Client: The target is a DUF3224 domain-containing protein from Pseudonocardiaceae, possibly just one domain of it: MTSTYDRADHFDASEEQRTMPQHADCAFTVELSDSLPVDWEGGTVVRNRFAKTFTGELTGAGVVEATMFGTPDGGCAAYIGVERFEGTVGERKGSFVLLHSATMAAGTGTQTVAILAGSGTGELAGITGHADLRPDHTLTLHFDL

The starting design is a 76-residue minibinder: SPNLKKIAELKVEDKGATYYLDIYTDGDAFTVLIRVEKDGDVREYRIEGENIFALFRELTKLNPKIALVVVRAILV

Backbone model:
């Protein structure tokens, strides 16, 4: 830094903000690339692969390998998935893994999308956090680096 | 937005039938337009849910595999 005028202002605000949790907002599109039913007594199991394209503060691609289960009456379902994202988060280039899980039972449910700690590469090495994924295919990544 | 947004277009094969699925939401409620083609026969459905749980239950009545694929496409 050769400029003297901005040192106190930039250092305090910028450095404190960089050590705090961050977020990135994006939208995505999905394409189903594979769907394989598995015979199972007591319900349906399906394995799916989705390709995702992210635009916004996440820009890049994701591939999700997921397994889903549902009861015959539609009263209970669950899914798990492993997603590899590759692209940029803000100005940082790299990849990381998201772990998906969700349950649905009795008109209620849970959903989690967590960054697998230790999975980050490149400028995303060390990334931790989670994502809030919405049905309109927007997503907020909440992360620490 | 109060208007429905198309969030996915899917094509799924199951038991000799091809399912073309258009999925819409306003963020809370869902509508799925379904065209089923089997052996030259064509059938069309409009399946709605006031939330994802209701949608899943209604879709399961049609085809449990389709229900799972649709819900996953929404939540992926």
């Amino acid at each position: 830094m050769t400029s003297t005028y901005d040192r106190a202002d930039h250092f305090d605000a910028s450095e404190e903000q960089r050590t705090m949790p961050q977020h990135a907002d994006c939208a995505f599109t999905v394409e189903l690339s594979d769907s394989l039913p598995v015979d199972w007594e007591g319900g349906t199991v399906v394995r799916n692969r989705f390709a995702k394209t992210f635009t916004g503060e996440l820009t890049g691609a994701g591939v999700v390998e997921a397994t889903m289960f549902g009861t015959p009456d539609g009263g209970c379902a669950a899914y798990i998935g492993v997603e590899r994202f590759e692209g940029t988060v803000g100005e940082r280039k790299g990849s990381f893994v998201l772990l998906h899980s969700a349950t649905m039972a009795a008109g209620t449910g849970t959903q989690t999308v967590a960054i697998l700690a230790g999975s980050g590469t490149g400028e995303l090495a060390g990334i931790t956090g989670h994502a809030d994924l919405r049905p309109d295919h927007t997503l907020t990544l909440h992360f620490d680096l | 937005s109060p208007n429905l947004k198309k969030i996915a277009e899917l094509k799924v094969e199951d038991k000799g039938a091809t399912y073309y699925l258009d999925i819409y939401t306003d963020g809370d409620a869902f509508t799925v337009l379904i065209r089923v083609e089997k052996d030259g026969d064509v059938r069309e459905y409009r399946i709605e849910g006031e939330n994802i749980f209701a949608l899943f239950r209604e879709l399961t009545k049609l085809n449990p595999k389709i229900a799972l694929v649709v819900v996953r496409a929404i939540l992926v």

What does the site look like?

Consultant: It is mostly a face of target strands, with hydrophobic V46, F50, M68 and M104 near polar S35, N48 and H137. The binder's second helix lies against it, while its first helix and strands reach the bordering loops. The structures, and every verdict on whether binding rises, falls or holds, are computed rather than measured.

Client: Take the start as the reference, meaning the best design so far, and let position numbers always refer to the binder. What about F to Y at position 53 with K to H at position 65?

Consultant: In the first helix, F53 rests against target M104 and G107 through G109; in the second, K65 meets target P37 and V46. The mutant is predicted to strengthen binding and becomes the reference. Both new residues keep those contacts and add hydrogen bonds, Y53 to the target's G109 backbone and H65 to its S35. Either could contribute.

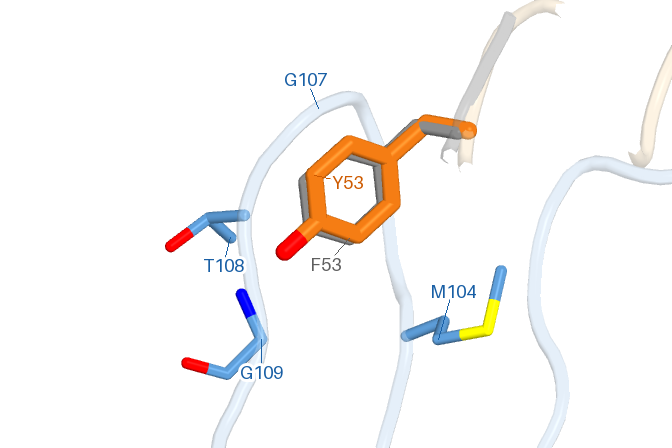
F to Y at position 53, with the old side chain gray, the new one orange, and target M104 and G107 through G109 blue. These views use one predicted model apiece and draw its polar contacts as dashes; the discussion ignores those that don't recur across predictions.

Client: And I to F at position 52, which grazes target M104, with Y to S at position 53, which lies along M104 and G107 through G109?

Consultant: That ranks lower. F52 gains contact with target M104, but S53 loses nearly everything tyrosine touched. Serine may be too small and polar, or phenylalanine too bulky.

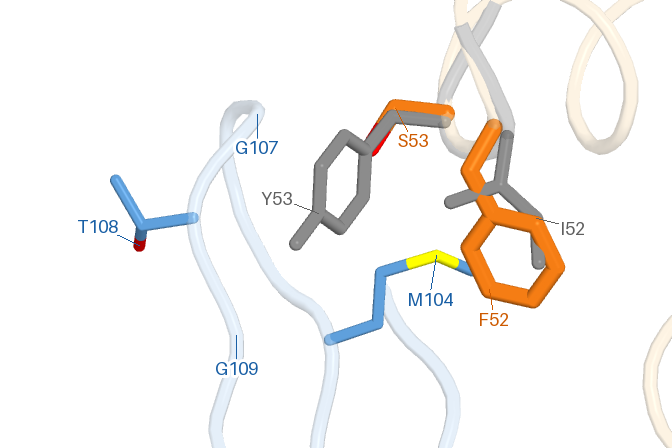
Y to S at position 53 and I to F at position 52, near target M104 and G109.

Client: P to Y at position 64 with A to Y at position 73?

Consultant: In the second helix, P64 brushes target T44, while A73 sits against target F50 and bonds through its backbone to H137. The mutant scores far below the reference. Y64 bonds to the target's T44 and G70 backbones, but Y73 leaves F50, and binder I7 loses target H137. A ring may not fit at 73, and removing proline may disturb the helix.

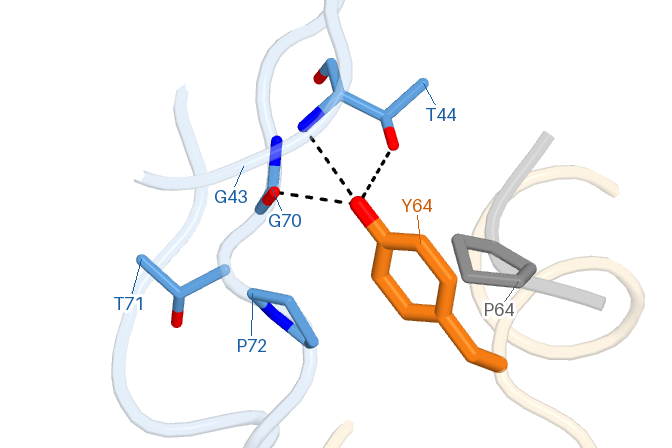
P to Y at position 64, beside target T44 and G70 through P72.

Client: How about A to G at position 8, Y to V at position 53 and V to A at position 76?

Consultant: A8 skims target V30, Y53 covers target M104 and G107 through G109, and terminal V76 nestles among target V30, F50, K52 and V64. Predicted binding is about unchanged, so the reference stays. G8 has no steady contact, V53 keeps only M104, and A76 only its backbone bond to K52. The lost packing appears dispensable in this combination.

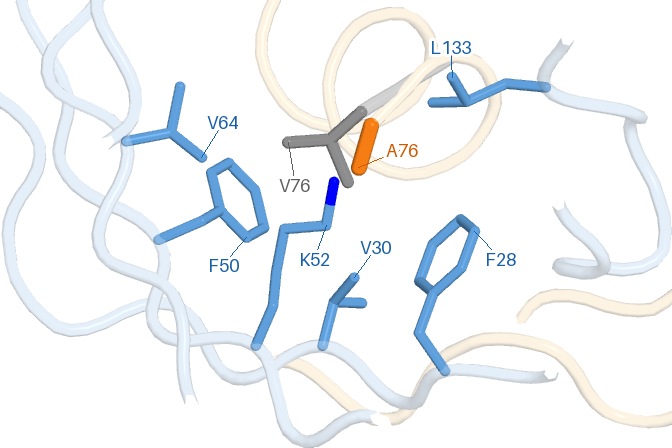
V to A at position 76, among target V30, F50, K52 and V64.

Client: V to E at position 12 with P to V at position 64?

Consultant: V12, in the first strand, lightly touches target L32 and S35, as P64 does target T44. The calculation strongly disfavors the pair. E12 bonds to S35, while binder R72 loses a hydrogen bond to target Y79. A charge beside leucine may be costly, as may losing proline's rigidity.

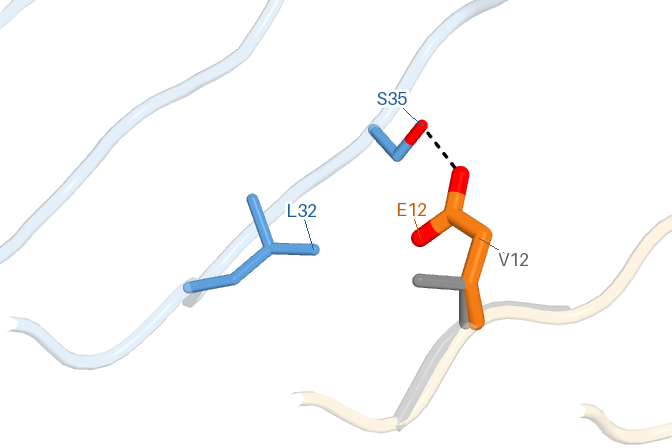
V to E at position 12, near target L32 and S35.

Client: What of I to F at position 7, T to I at position 60 and H to N at position 65?

Consultant: I7 lies against target D136 and H137, T60 against target G74, and H65 against target S35, P37 and V46. This ranks far lower. The binder shifts, F7 loses the backbone bond to H137, and N65 gives up histidine's partners, though I60 still meets G74. Loosening two separate anchors could explain it.

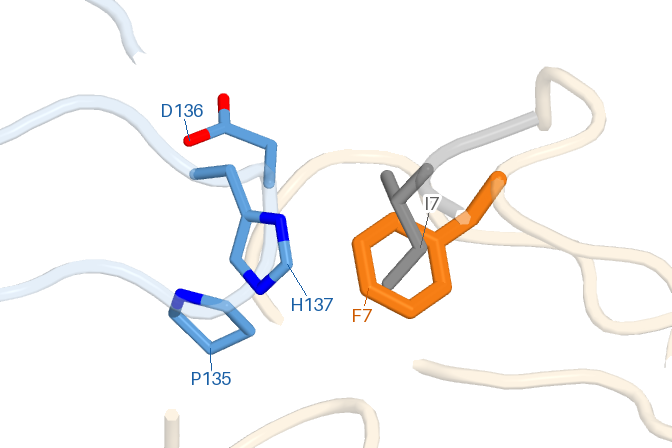
I to F at position 7, beside target P135, D136 and H137.

Client: F to Y at position 30, T to Q at position 60 and V to Q at position 69?

Consultant: F30, in the third strand, touches target P135, and T60 target G74. V69 sits loosely over a patch including target L32, V46, F50 and M68. The mutant scores far below the reference. Its placement is too uncertain to read contacts from, so a clash between polar glutamine and that greasy patch is only a guess.

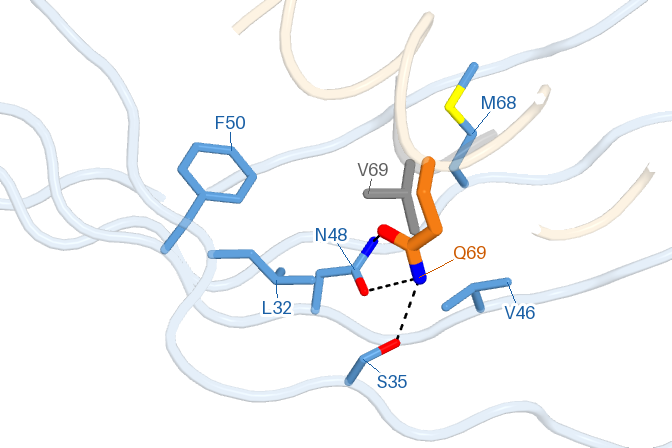
V to Q at position 69, with target L32, V46, F50 and M68.

Client: L to W at position 68 alone? The leucine spans target T44, V46 and M68 through G70.

Consultant: It is predicted to weaken binding greatly. W68 keeps target M68 but otherwise turns to G74 and A77, and binder Y53 loses its bond to target G109. The indole probably needs more room than this spot offers.

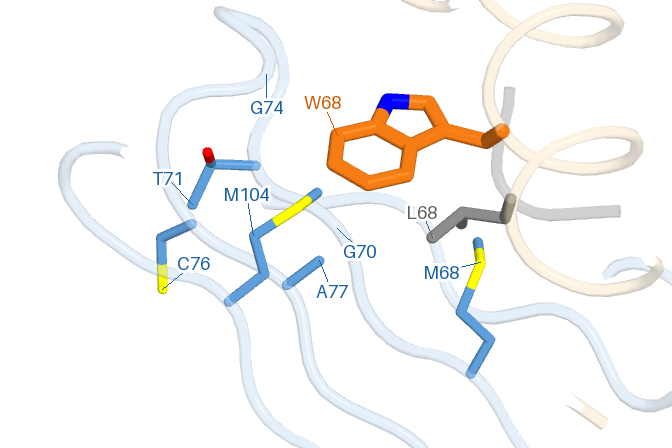
L to W at position 68, near target M68, G74 and A77.

Client: I to Y at position 74? The isoleucine touches target P135, and its backbone bonds to H137.

Consultant: That is disfavored. Y74 only grazes those residues, and its neighbor A73 comes away from target F50, suggesting that the ring unseats this end of the helix.

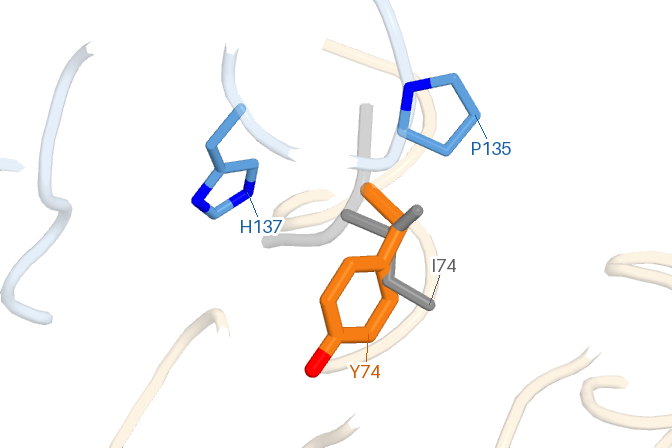
I to Y at position 74, beside target P135 and H137.

Client: I to K at position 7, which meets target D136 and H137, with A to G at position 73, which meets target F50?

Consultant: The pair ranks far lower. Both backbone bonds to target H137 survive, and K7 bonds to the target's D136 backbone as binder K5 lets go. Glycine loses F50 and may loosen the helix, though lysine could share the blame.

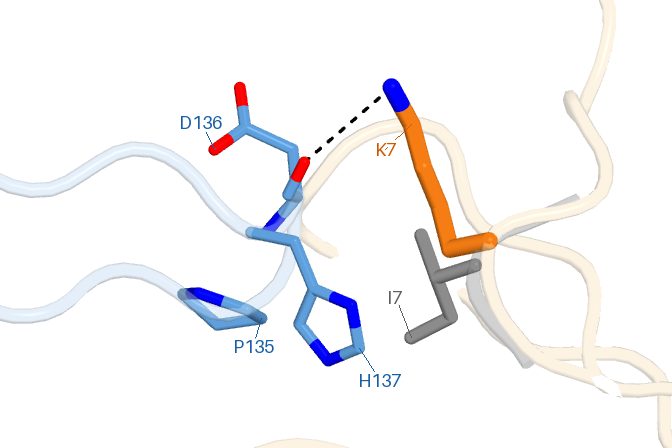
I to K at position 7, with target P135, D136 and H137.

Client: And L to F at position 68, again over target T44, V46 and M68 through G70?

Consultant: It scores below the reference. F68 keeps most of those contacts, but binder T60 loses target G74, and binder R72 loses target M68 and its bond to Y79. The rigid ring seems to displace its neighbors.

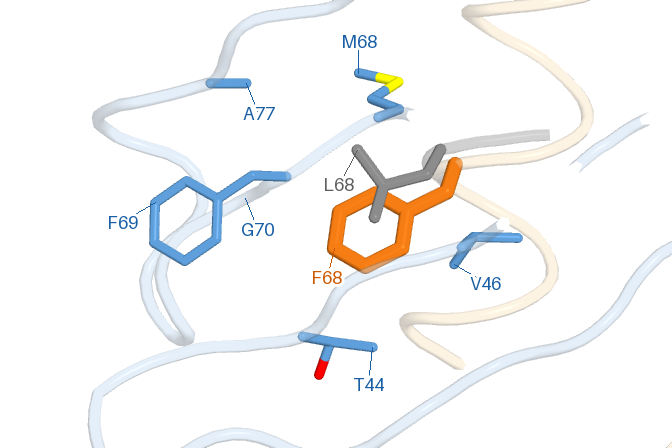
L to F at position 68, against target T44, V46, M68 and G70.

Client: I to V at position 7, beside target D136 and H137, with R to E at position 57, beside target G74?

Consultant: They rank about level with the reference, which stays. V7 preserves isoleucine's contacts and backbone bond, plausibly because it is similarly branched. E57 only skims target D73 and G74, at little apparent cost.

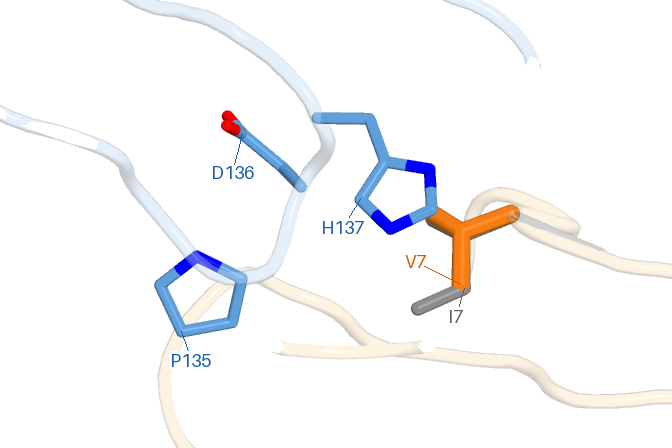
I to V at position 7, next to target D136 and H137.

Client: What about I to A at position 7, F to Y at position 30 and L to A at position 68?

Consultant: I7 meets target D136 and H137, F30 target P135, and L68 the patch around target V46 and M68. Predicted binding holds about steady, and nothing is carried forward. A7 loses its backbone bond, Y30 keeps P135, and A68 keeps V46 and M68. Binder F56 now reaches target M68 and G70, and binder P64 target T44, perhaps compensating for leucine.

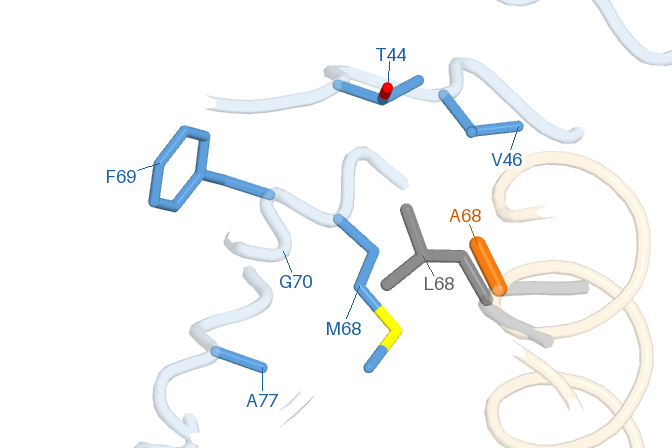
L to A at position 68, over target T44, V46, M68 and G70.

Client: R to Q at position 72? The arginine lies among target F50, A66, M68 and Y79, hydrogen bonding to Y79.

Consultant: The calculation favors it, making this the new reference. Q72 keeps contact with target F50, M68 and Y79 and bonds to N48 instead. This lone replacement earns the credit: a shorter, neutral amide probably suits a largely hydrophobic hollow with a polar partner at its edge.

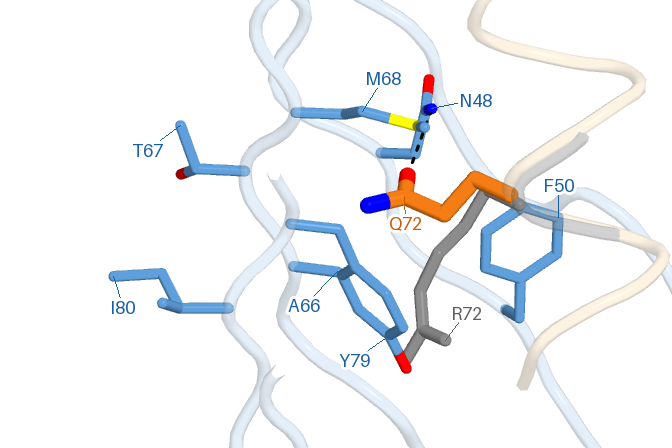
R to Q at position 72, among target N48, F50, M68 and Y79.

Client: Y to F at position 53, which bonds to target G109, with R to K at position 57, now just brushing target D73 and G74?

Consultant: The ranking hardly moves, so the reference stands. F53 keeps the ring's packing without the bond, and K57 touches G74. The hydroxyl looks optional, hinting that H65 mattered more in the first mutant.

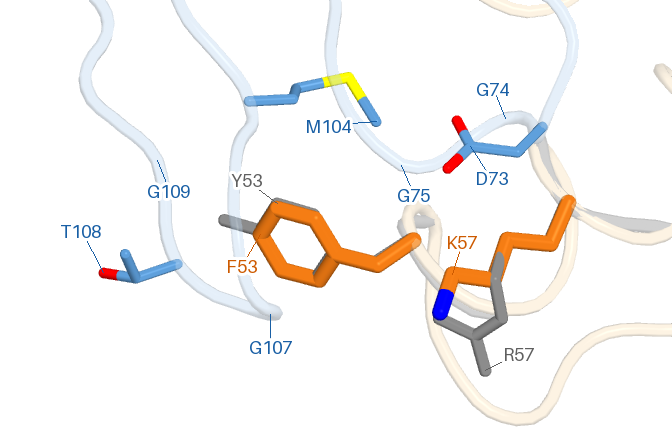
Y to F at position 53 and R to K at position 57, with target G74, M104 and G109.

Client: I to L at position 52, L to A at position 68 and L to G at position 75?

Consultant: I52 grazes target M104; L68 covers target T44, V46, M68 and F69; L75 leans on target Y79, with a backbone bond to Q111. This mutant ranks higher, and all three replacements enter the reference. L52 settles against M104, A68 retains V46 and M68, and the new glycine's backbone bonds to both Y79 and Q111. Binder Y53 moves toward target G75 and A105. Less bulk may let the helix seat better, but no replacement can be singled out.

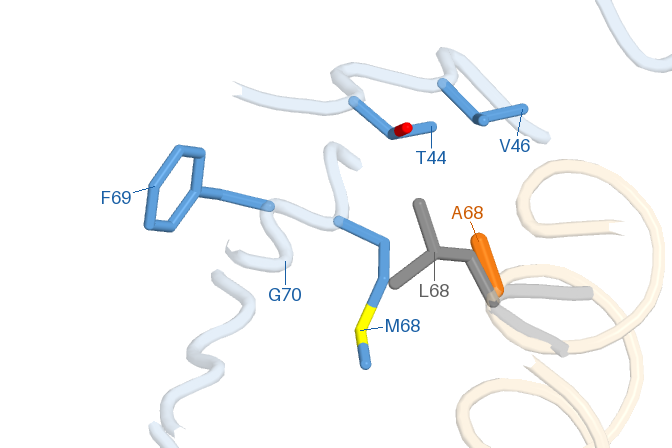
L to A at position 68, near target T44, V46, M68 and F69.

Client: A to E at position 73, where alanine still sits against target F50?

Consultant: That is predicted to weaken binding. E73 keeps F50 and adds target V30, but binder I74 loses its backbone bond to target H137, and binder R57 its bond to target D73. Placing a carboxylate among hydrophobic residues likely costs more than the added contact returns.

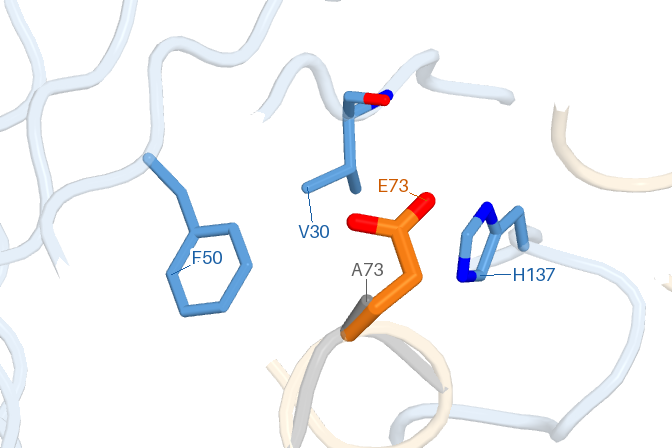
A to E at position 73, with target V30, F50 and H137.

Client: Y to F at position 53, H to Y at position 65 and Q to N at position 72?

Consultant: Y53 bonds to the target's G75 and A106 backbones, H65 to its S35, and Q72 to its N48 and the T67 backbone. The mutant roughly ties the reference, which is kept. F53 retains the packing, Y65 the S35 bond and N72 the N48 bond, so these side chains seem able to do similar jobs.

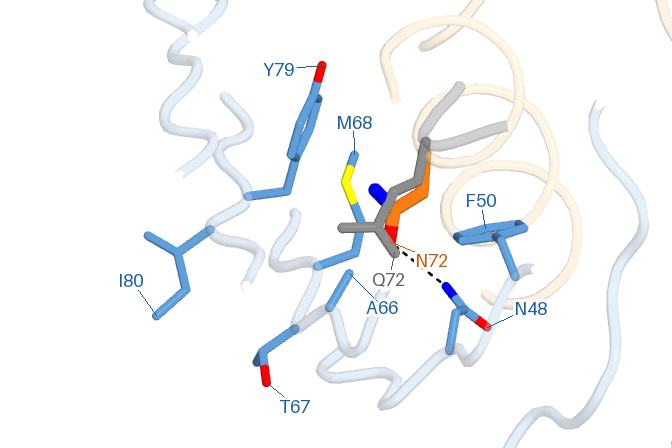
Q to N at position 72, among target N48, F50, M68 and Y79.

Client: L to V at position 52, against target M104, with A to P at position 68, against target V46 and M68?

Consultant: The pair scores below the reference. V52 scarcely reaches M104, and binder Y53 loses target G75 and A105. P68 keeps alanine's contacts but may strain the helix; either replacement could be responsible.

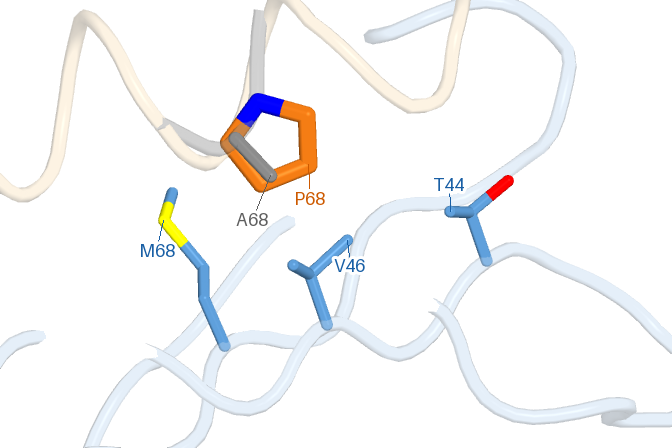
A to P at position 68, beside target T44, V46 and M68.

Client: Which design comes out best overall?

Consultant: The one carrying L52, Y53, H65, A68, Q72 and G75. It ranks far above the start, with a confidently predicted interface: SPNLKKIAELKVEDKGATYYLDIYTDGDAFTVLIRVEKDGDVREYRIEGENLYALFRELTKLNPHIAAVVVQAIGV

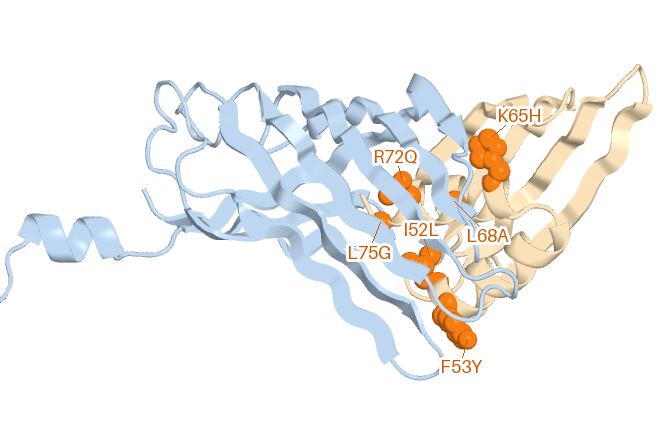
The whole final complex, with the target pale blue, the binder pale orange, and side chains that differ from the start as orange spheres.

Client: So what does this target want from a binder?

Consultant: The predictions favor a closely seated second helix. The clearest preference is a neutral amide at 72 bonding to target N48. At 65, they favor a ring that can bond to target S35 while covering P37 and V46. Alanine suits 73, alanine or leucine suits 68, and glycine at 75 works in combination, with backbone bonds tying the binder's end to target H137, Y79, Q111 and K52.

Around that helix, they favor hydrophobic contact with target M104 from 52 and 53, and an aliphatic residue at 7 beside target H137. They disfavor aromatics at 68 and 74 and glutamate at 73. Less certainly, because other replacements came along, they argue against losing proline at 64, and against serine at 53, proline at 68, glutamine at 69, and glycine or tyrosine at 73.